User: The target is a DUF1330 domain-containing protein from Bacteroidota, and the binder is an antibody Fv. A predictive model computed all the structures and binding outcomes discussed here; none were measured.
Target sequence: MNLKIFLIIIGFINPQEQESFEHYATTMRTLYETVDAKVVDPYPIVQTIKGDEKPDFIMVVEFPNQEAFVKLFSSEAYQKIVPYREKGFKKLDVFVSKK
Starting VH and VL, each numbered sequentially: VH: DVQLQESGPSLVKPSQTLSLTCSVTGDSVKSNLWSWIRKFPGNRLEYMGYVLNDEMRGYNPSLKSRISITRDTSKNQYYLDLNSVTTEDTATYYCANGGLEYWGQGTLVTVSA VL: DIVLTQSPATLSVTPGNSVSLSCRASQSVEDEFHWYQQKSHESPRLLIKYANELYSGIPSRFSGSGSGTDFTLSINSVETEDFGMYFCQQDDVFLRTFGGGTKLEIK

Modelled complex:
Amino acid sequence: MNLKIFLIIIGFINPQEQESFEHYATTMRTLYETVDAKVVDPYPIVQTIKGDEKPDFIMVVEFPNQEAFVKLFSSEAYQKIVPYREKGFKKLDVFVSKK
Amino acid sequence: DVQLQESGPSLVKPSQTLSLTCSVTGDSVKSNLWSWIRKFPGNRLEYMGYVLNDEMRGYNPSLKSRISITRDTSKNQYYLDLNSVTTEDTATYYCANGGLEYWGQGTLVTVSA
Amino acid sequence: DIVLTQSPATLSVTPGNSVSLSCRASQSVEDEFHWYQQKSHESPRLLIKYANELYSGIPSRFSGSGSGTDFTLSINSVETEDFGMYFCQQDDVFLRTFGGGTKLEIK
């Protein structure tokens, strides 16, 4: 049995580049499906009640194993959309967790 | 069949940067994960880190401020840079694929004044 | 970090006899666990994947067992080419660690 990989994603959208954000988000959902990753719809952040950051959303992606994670992020398909990520987000924090 | 071959200097002076190249044949560096491992005198193995793509890399915390692993997909190579070396960095350095199934033959790097 | 403790440090055996090598993890690694052999002046050679899966091309006299924290590599009827170092490895890709090794030597 392999430990599952979880990505915790905290997104700060660039409102000046909405099309780039949407292209990245739509393509990533397709890529997650190709490796059997499970995506929970983003939780939009309505208010920060403690702290200085106001992200636009938080989401979690569950990979079945580390091989799926490696396959997705080492792929040429992912590399081709990195420019859209760079334009579409003011900031994108991605953390890895396992359980 | 995947083959990996390390190349670089065998002697580096303290405080300098150790730079090694791994040349890969039989697989493409632009896919999958690629690793560096070293073996100290006394047979202790240490996983140093990996490169996954041009922006995603993972480094052993003991090396994090000193290590850089990069790739050049046009040459089908990936690289290790280890800054500010000391004699404690004397080791045999190996490159290996993501599953650690295929290893280079290893290159001994001695750090000495 | 997950610490892997191998025992014994050195194991002397007469060819033809069987041996078992132990590796203990400081916390559970489930079956993300592999065994390697390394002879003098050679690169490590993968023997066993996922605790008990014999890697392609490895003689069937090698076998692995265990899960969680306690793992064993067994060699039935040791042959002269089996002498050398044996390392265990836990395979969290974000922080891989190796055991200190067991030297298998001729008695």
């Amino acid at each position: 049995m392999n430990l599952k990989i979880f990505l915790i994603i905290i997104g700060f959208i660039n409102p000046q580049e909405q099309e780039s954000f949407e292209h990245y988000a739509t393509t990533m959902r397709t890529l997650y499906e190709t490796v059997d990753a499970k995506v929970v719809d983003p939780y939009p952040i309505v208010q920060t009640i403690k702290g200085d950051e106001k992200p636009d959303f938080i989401m979690v992606v569950e990979f079945p194993n580390q091989e799926a994670f490696v396959k997705l992020f080492s792929s040429e398909a992912y590399q081709k959309i990195v420019p859209y990520r760079e334009k579409g987000f003011k900031k994108l924090d991605v953390f890895v967790s396992k359980k | 069949d995947v083959q990996l071959q390390e190349s670089g200097p065998s002697l580096v002076k303290p405080s300098q940067t150790l730079s090694l190249t791994c040349s890969v044949t039989g697989d493409s560096v632009k896919s999958n994960l690629w690793s560096w491992i070293r073996k100290f005198p006394g047979n202790r193995l240490e996983y140093m880190g990996y490169v996954l793509n041009d922006e995603m890399r993972g480094y052993n915390p003991s090396l994090k401020s000193r290590i850089s692993i990069t790739r050049d997909t046009s040459k089908n190579q990936y690289y290790l840079d280890l800054n500010s070396v000391t004699t404690e960095d004397t080791a045999t350095y190996y490159c290996a694929n993501g599953g650690l199934e295929y290893w280079g033959q290893g290159t001994l790097v001695t750090v000495s004044a | 970090d997950i610490v892997l403790t191998q025992s014994p440090a050195t194991l002397s055996v007469t060819p033809g006899n069987s041996v078992s090598l132990s590796c203990r993890a400081s916390q559970s690694v489930e079956d993300e666990f592999h065994w390697y052999q390394q002879k003098s002046h050679e690169s490590p050679r993968l023997l066993i994947k996922y605790a008990n899966e014999l890697y392609s091309g490895i003689p069937s006299r090698f076998s692995g067992s265990g899960s969680g924290t306690d793992f064993t590599l067994s060699i039935n009827s040791v042959e002269t080419e089996d002498f050398g170092m044996y390392f265990c490895q836990q395979d969290d890709v974000f922080l891989r660690t190796f055991g200190g090794g067991t030297k298998l030597e001729i008695k």
Up, down, or flat: predicted binding after VH L33F + VH D54P + VL D92E?

Reply: Down, in the prediction, so the starting design remains the baseline. VH Leu33, in CDR-H1, packs on target Val70, and Phe33 still does, adding Gln66. In CDR-H2, Pro54 only grazes Gln79. The clearest loss is in CDR-L3: VL Asp92 forms a salt bridge with target Lys98, while Glu92 merely brushes it. Losing that charge pairing may contribute, though three changes came together.

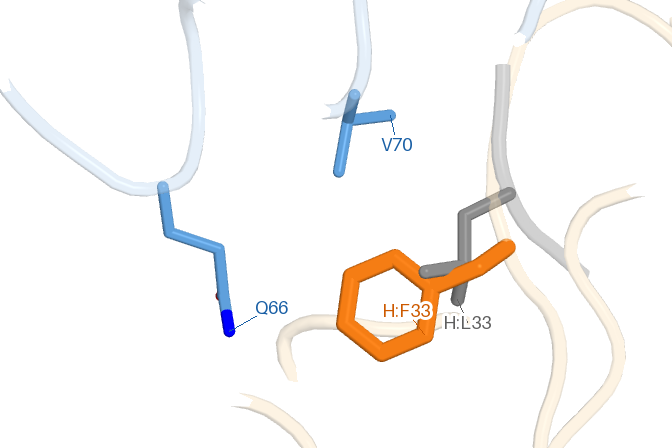
VH L33F with target Gln66 and Val70; the old side chain is gray, the new one orange and the target's residues blue. Here and below, any dashes link polar atoms that lie close in one sampled model; only those that persist from model to model count as bonds in the text.

User: Could you give me your best estimate of whether VH N32D + VL D31N + VL V93I strengthens, weakens or preserves binding to the target?

Reply: Strengthens, by this computed estimate, and the variant becomes the baseline. In CDR-H1, VH Asn32 gives up a backbone hydrogen bond to target Ser74, and Asp32 only skims Val70 and Ser74. In CDR-L1, VL Asn31 now packs on Met1. In CDR-L3, Ile93 trades Val93's contacts with Gln66 for packing on Val96 and Lys98. The larger apolar side chain plausibly suits Val96, but its share of the gain can't be separated out.

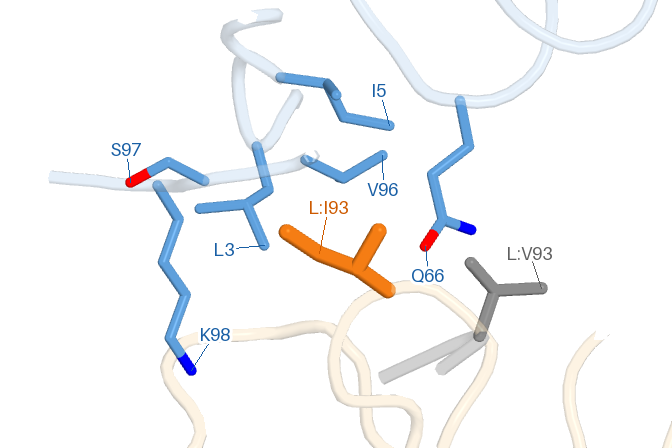
VL V93I near target Gln66, Val96 and Lys98, with the old binder laid onto the new pose.

User: When you have a moment, I would like to know how the VH D32W + VH D54K + VL I93L variant compares with the baseline in its predicted affinity for the target.

Reply: It is predicted to fall short of the baseline, which stays. VH Trp32 gains packing on target Val70 and Lys71, and Lys54 lightly touches Glu86. VL Leu93, however, loses Ile93's packing on Val96 and Lys98, keeping only a backbone hydrogen bond to Gln66. The pose also shifts, and VL Phe94 lets go of Gln66 and Val70. The new contacts perhaps don't repay that lost apolar packing.

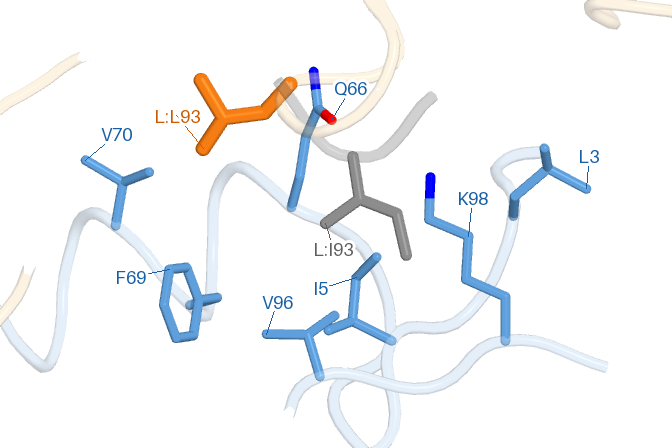
VL I93L near target Gln66, Val96 and Lys98.

User: What does VH N53V + VL D92E + VL F94Y do to the predicted strength of the complex?

Reply: Weakens it, according to the model; the baseline is unchanged. In CDR-H2, VH Asn53 hydrogen-bonds to the backbone of target Phe73, which Val53 can't do with its apolar side chain. VL Glu92 keeps the salt bridge with Lys98 this time. VL Tyr94 holds on to Gln66 and Phe69 but loses Val70. The missing hydrogen bond is a likely contributor, with the more polar Tyr94 another candidate.

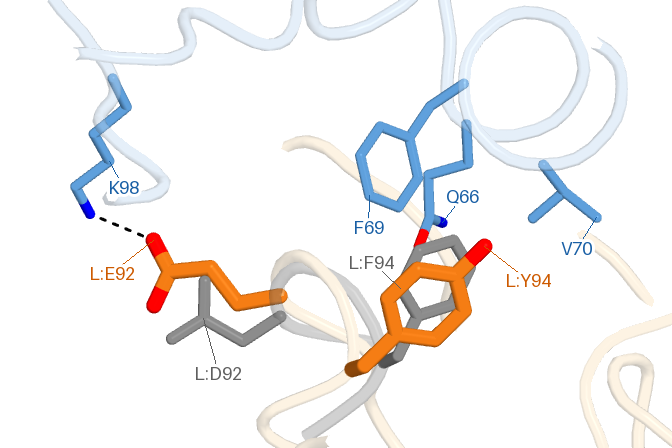
VL F94Y + VL D92E with target Gln66, Phe69, Val70 and Lys98.

User: For my report I need a short answer, if you would be so kind: what is the expected effect of VH W34M + VH D54E + VL E30D on binding?

Reply: Expected to enhance binding, and this variant is the new baseline. VH position 34 has no steady target contact before or after, and Glu54 grazes Gln79 just as Asp54 did. In CDR-L1, VL Asp30 packs on target Leu3, where Glu30 only touched it. Unchanged VH Ser31 also gains packing on Ser74 and a hydrogen bond to its backbone. These added contacts fit the gain, but don't show which change brings it.

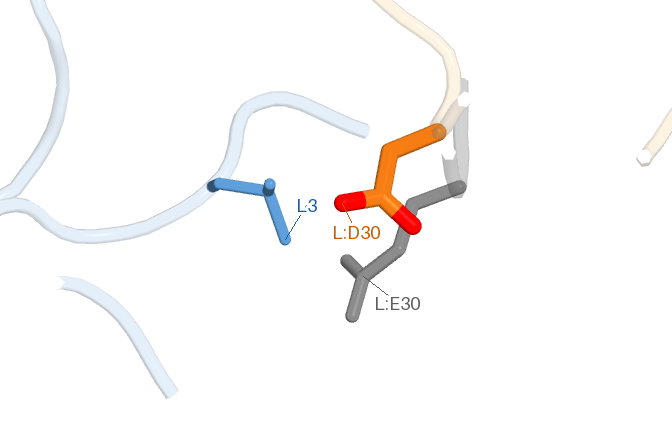
VL E30D beside target Leu3.

User: Imagine a version of this binder that differs from the baseline only by VH D32S + VH L33N + VH L52Y. How would its predicted affinity for the target compare?

Reply: Lower than the baseline's, by the prediction, so nothing carries forward. Ser32 and Asn33 both gain hydrogen bonds to target Ser74, but Asn33 gives up Leu33's packing on Val70. In CDR-H2, Leu52 packs on Phe69, Val70, Phe73 and Ser74; Tyr52 keeps only Phe73. The pose shifts, and VH Ser31 and Arg71 lose their hydrogen bonds to Ser74. Polar contacts seem a poor exchange for apolar packing here.

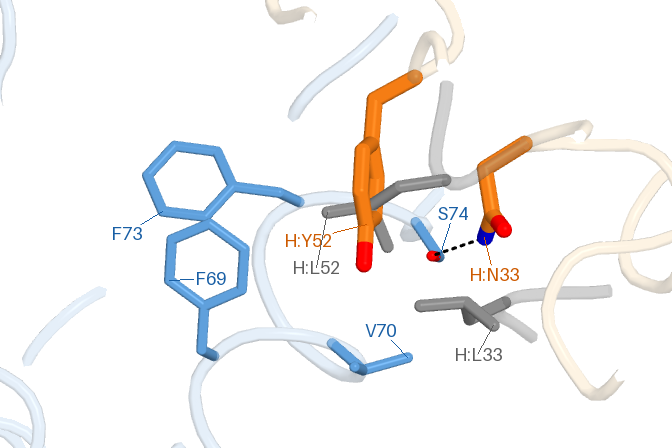
VH L52Y + VH L33N with target Phe69, Val70, Phe73 and Ser74.

User: Up, down, or flat: predicted binding after VH E54D + VL I93V?

Reply: Down, says the model, and the baseline stands. VH Asp54 actually gains a hydrogen bond to target Gln79. VL Val93 keeps the backbone hydrogen bond to Gln66 and the packing on Val96, but no longer packs on Lys98. VH Arg71, in the framework, also loses its hydrogen bond to the backbone of Ser74. The smaller Val93 may simply cover less of the target.

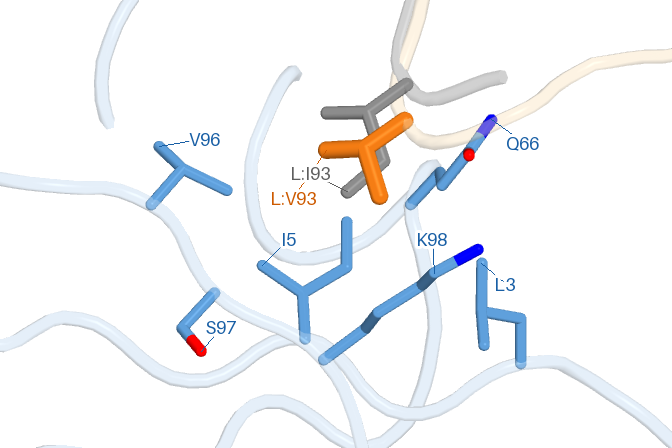
VL I93V near target Gln66, Val96 and Lys98.

User: Could you give me your best estimate of whether VL Y50E + VL D91N + VL I93F strengthens, weakens or preserves binding to the target?

Reply: Preserves it, by this computed estimate; the baseline is kept. In CDR-L2, Glu50 places a negative charge near target Glu67, which is unfavorable in principle. Asn91 keeps Asp91's hydrogen bond to Gln66. Phe93 loses Ile93's backbone hydrogen bond to Gln66 and its packing on Lys98, but packs on Ile5, Phe69 and Val96. Gains and losses may offset each other.

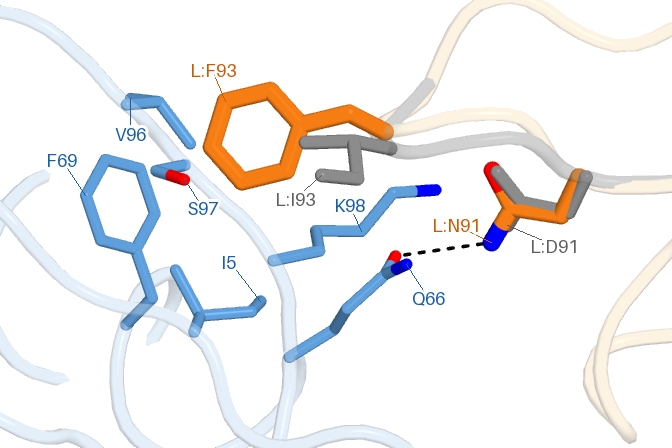
VL I93F + VL D91N with target Ile5, Gln66, Phe69, Val96 and Lys98.

User: How does the VH S31N + VH D32Y variant compare with the baseline in its predicted affinity for the target?

Reply: It falls far short of the baseline in the prediction, and is not adopted. VH Ser31 packs on target Ser74 and hydrogen-bonds to it through both backbone and side chain; here Asn31 only skims Ser74 and Val70. Tyr32 touches the same two residues as lightly as Asp32 did. VH Lys30 gains a salt bridge with Glu76, yet Arg71 loses its hydrogen bond to Ser74. The lost hydrogen bonding probably matters, but the pair can't be untangled.

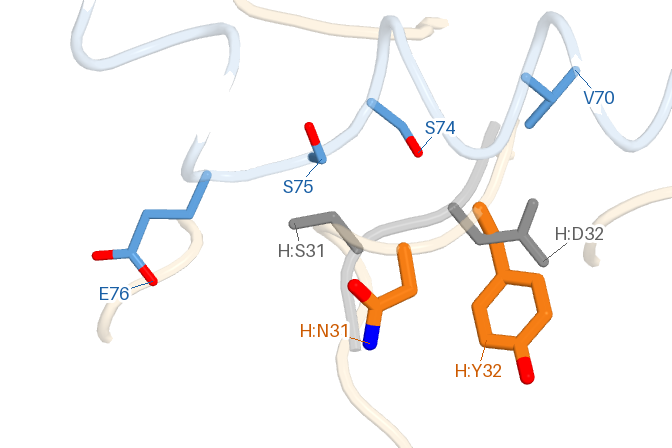
VH S31N + VH D32Y with target Val70, Ser74, Ser75 and Glu76.

User: What does VL D30I + VL F94E do to the predicted strength of the complex?

Reply: Weakens it greatly, by the model's reckoning, leaving the baseline in place. In the baseline, VL Asp30 packs on target Leu3, and Phe94 packs on Gln66, Phe69 and Val70. The model cannot place either replacement reliably, so there are no new contacts to interpret. A charged Glu94 is a plausible problem beside Phe69 and Val70, though Ile30 could also contribute.

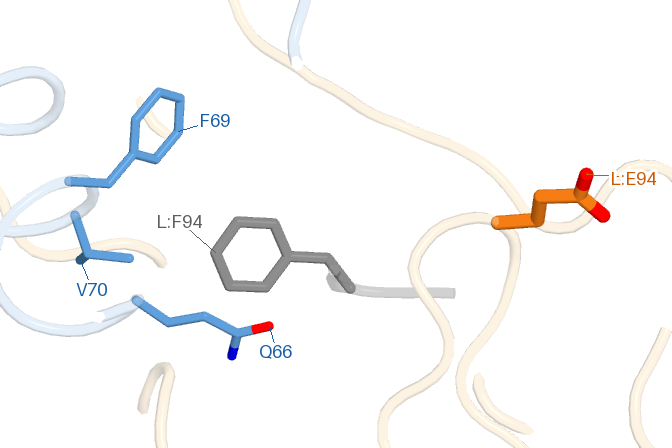
VL F94E near target Gln66, Phe69 and Val70, with the variant laid onto the earlier design's pose.

User: In short, what is the expected effect of VH K30T + VH R57T on binding?

Reply: Expected to enhance binding, so both changes enter the baseline. Neither VH position has a steady target contact, before or after. The one recorded gain is elsewhere: VL Asp30 forms a salt bridge with target Lys98. Removing two positive charges might alter the longer-range electrostatics, but the contacts don't establish why this variant does better.

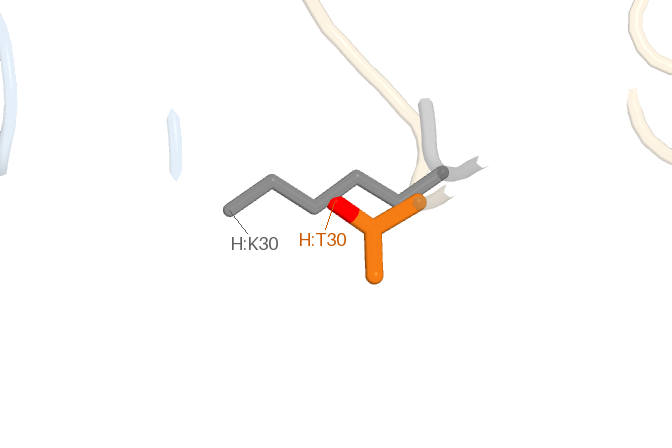
VH K30T; no target residue is close enough to be drawn.

User: Imagine a version that differs from the baseline only by VH G58N + VL E32D + VL Y55F. How would its predicted affinity compare?

Reply: Lower than the baseline's, on the model's estimate, so the baseline holds. VH position 58 and VL position 55 have no steady target contact with either residue. In CDR-L1, VL Asp32 gains a hydrogen bond to target Gln66, where Glu32 only touched it, but VL Asp91 loses its own bond to Gln66. One polar contact replaces another, which doesn't clearly explain the drop.

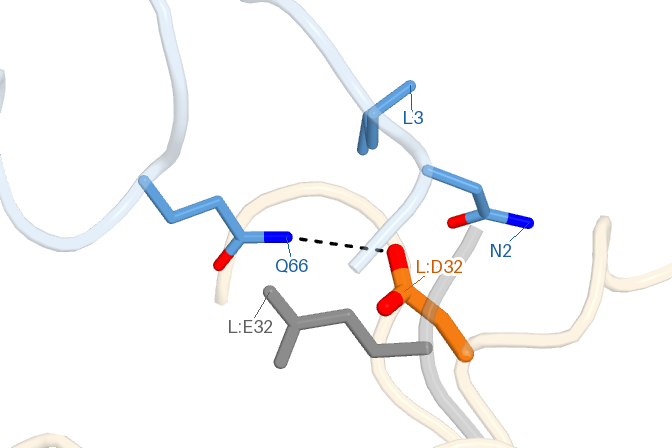
VL E32D with target Asn2, Leu3 and Gln66.

User: Up, down, or flat: predicted binding after VH S31N + VH L100M + VL F33L?

Reply: Up, in the prediction, and this becomes the baseline. VH Asn31 keeps the packing on target Ser74 and the side-chain hydrogen bond to its backbone, though Ser31's own backbone hydrogen bond disappears. VH position 100, in CDR-H3, and VL position 33 make no steady contact before or after. VL Asp30 even loses its salt bridge with Lys98, so the contacts don't account for the gain. They do show that Asn31 can hold Ser74 when Asp32 is present.

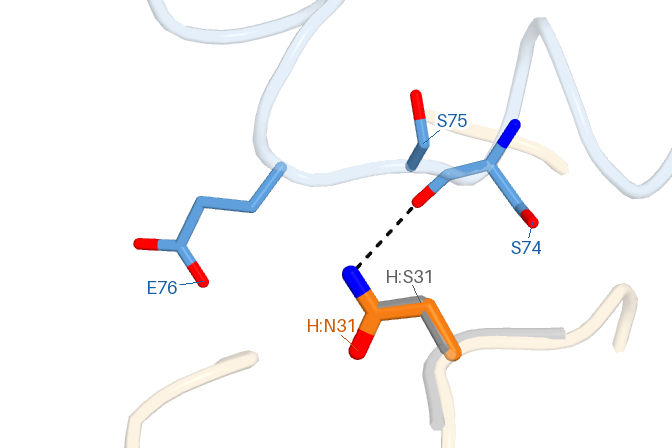
VH S31N with target Ser74, Ser75 and Glu76.

User: Would you estimate that VH N31S + VH D32N strengthens, weakens or preserves binding to the target?

Reply: Weakens it, and by a large margin in this computed estimate; the baseline stays. VH Ser31 now only grazes target Val70, losing Asn31's packing and hydrogen bond at Ser74. Asn32 packs on Ser74 instead. Ser31 held Ser74 in earlier baselines alongside Asp32, so serine alone is an unlikely culprit. Losing the negative charge at position 32 may matter, perhaps only in combination.

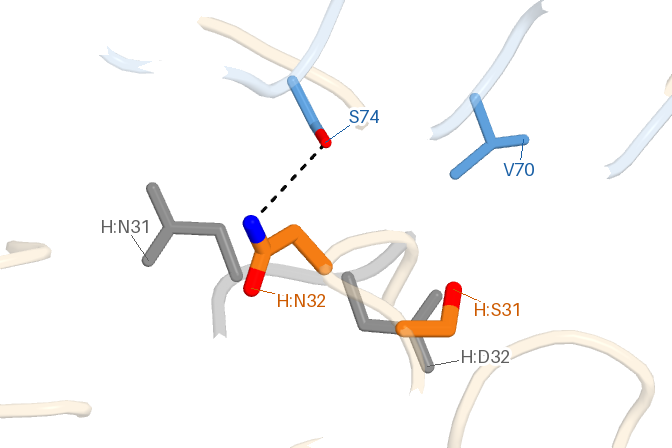
VH N31S + VH D32N with target Val70 and Ser74, with the old binder laid onto the new pose.

User: How does the VH D32A + VL D30M + VL F94H variant compare with the baseline in predicted affinity?

Reply: It falls far short of the baseline, as modelled, and is set aside. None of the three new residues has a reliable placement. What is at stake is clearer: VL Phe94's packing on target Gln66, Phe69 and Val70, VL Asp30's packing on Leu3, and VH Asp32's light touch on Val70 and Ser74. His94 is more polar than Phe94 and probably suits that apolar patch less well, but the other changes may share the blame.

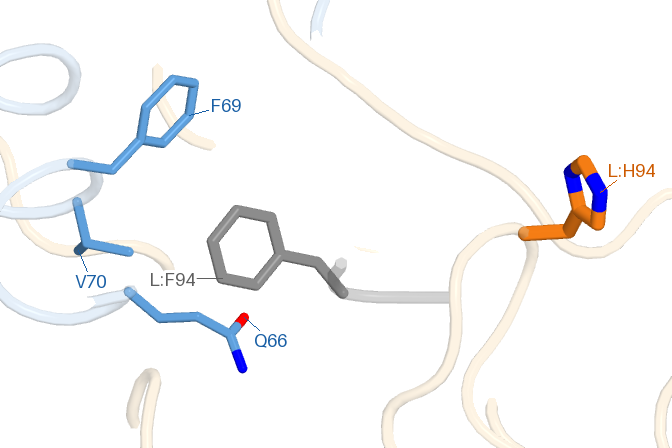
VL F94H near target Gln66, Phe69 and Val70, with the variant laid onto the earlier design's pose.

User: What does VH L52F + VH E55D + VL E32G do to the predicted strength of the complex?

Reply: Weakens it severely, the model suggests, so the baseline remains. VH Phe52 keeps target Phe69, Val70 and Phe73 but loses Ser74. Asp55 retains Glu55's salt bridge with Arg85, with Glu86's like charge still nearby. VL Gly32 has no side chain to offer and only brushes Met1. The pose shifts, and VH Asn31, Asn53 and Arg71 all lose hydrogen bonds to the target's backbone. The bulkier Phe52 may disturb the fit, but that isn't isolated.

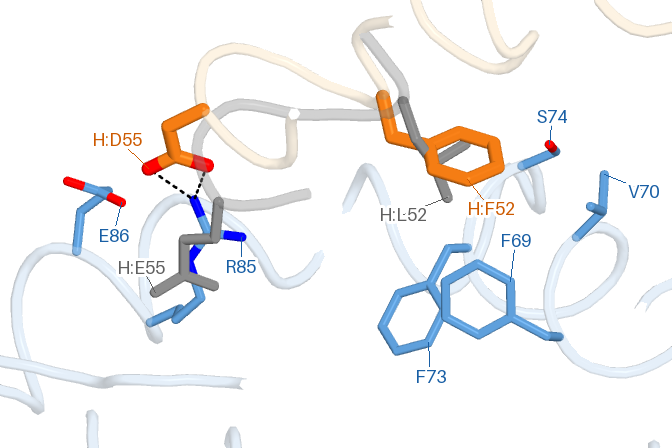
VH L52F + VH E55D with target Phe69, Val70, Phe73, Ser74, Arg85 and Glu86, with the old binder laid onto the new pose.

User: And what is the expected effect of VH N31A + VH L52S + VL F94N on binding?

Reply: Expected to diminish binding strongly; the baseline is retained. The binder settles in a different pose, and none of the three new residues keeps a steady target contact. That removes VH Asn31's hold on target Ser74, Leu52's packing on Phe69, Val70, Phe73 and Ser74, and VL Phe94's packing on Gln66, Phe69 and Val70. Losing two large apolar side chains together likely undermines the original pose.

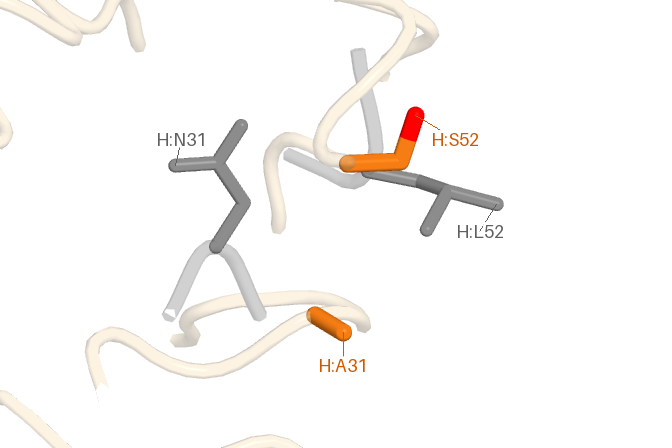
VH L52S + VH N31A, with the old binder laid onto the new pose; no target residue is close enough to be drawn.

User: Which design is the overall best, and how does it compare with the start?

Reply: The variant that introduced VH S31N + VH L100M + VL F33L, which also carries the earlier adopted changes. It is predicted to bind far better than the starting design.
Final VH and VL: VH: DVQLQESGPSLVKPSQTLSLTCSVTGDSVTNDLMSWIRKFPGNRLEYMGYVLNEEMTGYNPSLKSRISITRDTSKNQYYLDLNSVTTEDTATYYCANGGMEYWGQGTLVTVSA VL: DIVLTQSPATLSVTPGNSVSLSCRASQSVDNELHWYQQKSHESPRLLIKYANELYSGIPSRFSGSGSGTDFTLSINSVETEDFGMYFCQQDDIFLRTFGGGTKLEIK

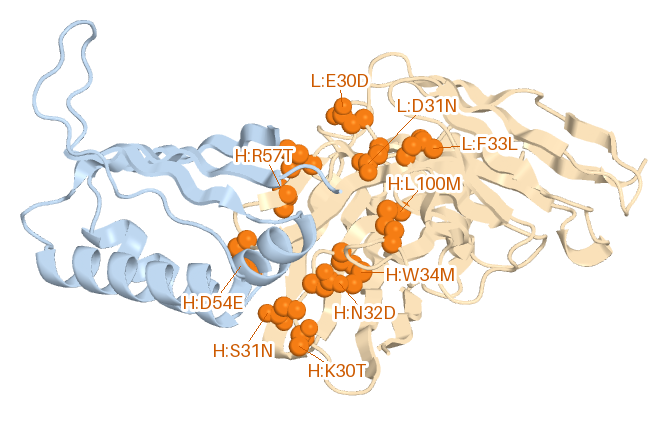
The whole final complex, with the target pale blue, the binder pale orange and the side chains that differ from the start shown as orange spheres.

User: So what does this target want from a binder?

Reply: The predictions favor an apolar core with polar contacts around it. VH Leu52 and VL Phe94 cover target Phe69 and Val70, and VH Leu33 adds to Val70. Every replacement tried at these three positions sits in a weaker variant, with the polar or charged ones at VL 94 among the large losses. At VL 93, Ile is favored over Val or Leu for packing on Val96 and Lys98, while Phe appears in a variant that breaks even.

Around that core, VH position 31 should hydrogen-bond to the backbone of Ser74. Ser or Asn can do so, but keep Asp at 32: every later replacement there accompanies a loss. VH Asn53 should keep its hydrogen bond to Phe73's backbone. Acidic residues suit the target's positive charges, with VH Glu55 facing Arg85 and VL Asp92 facing Lys98. Glu at VL 92 can keep that salt bridge, yet both variants carrying it do worse. VL Asp30 is favored beside Leu3, and VL 91 should keep a side chain that can hydrogen-bond to Gln66.

Avoid trading the apolar core for polar groups, and don't assume that a new hydrogen bond repays lost packing. Positions without direct contact also deserve attention, since changes there accompany some of the gains. Most changes were tested in groups, so these are predicted preferences rather than proven individual effects.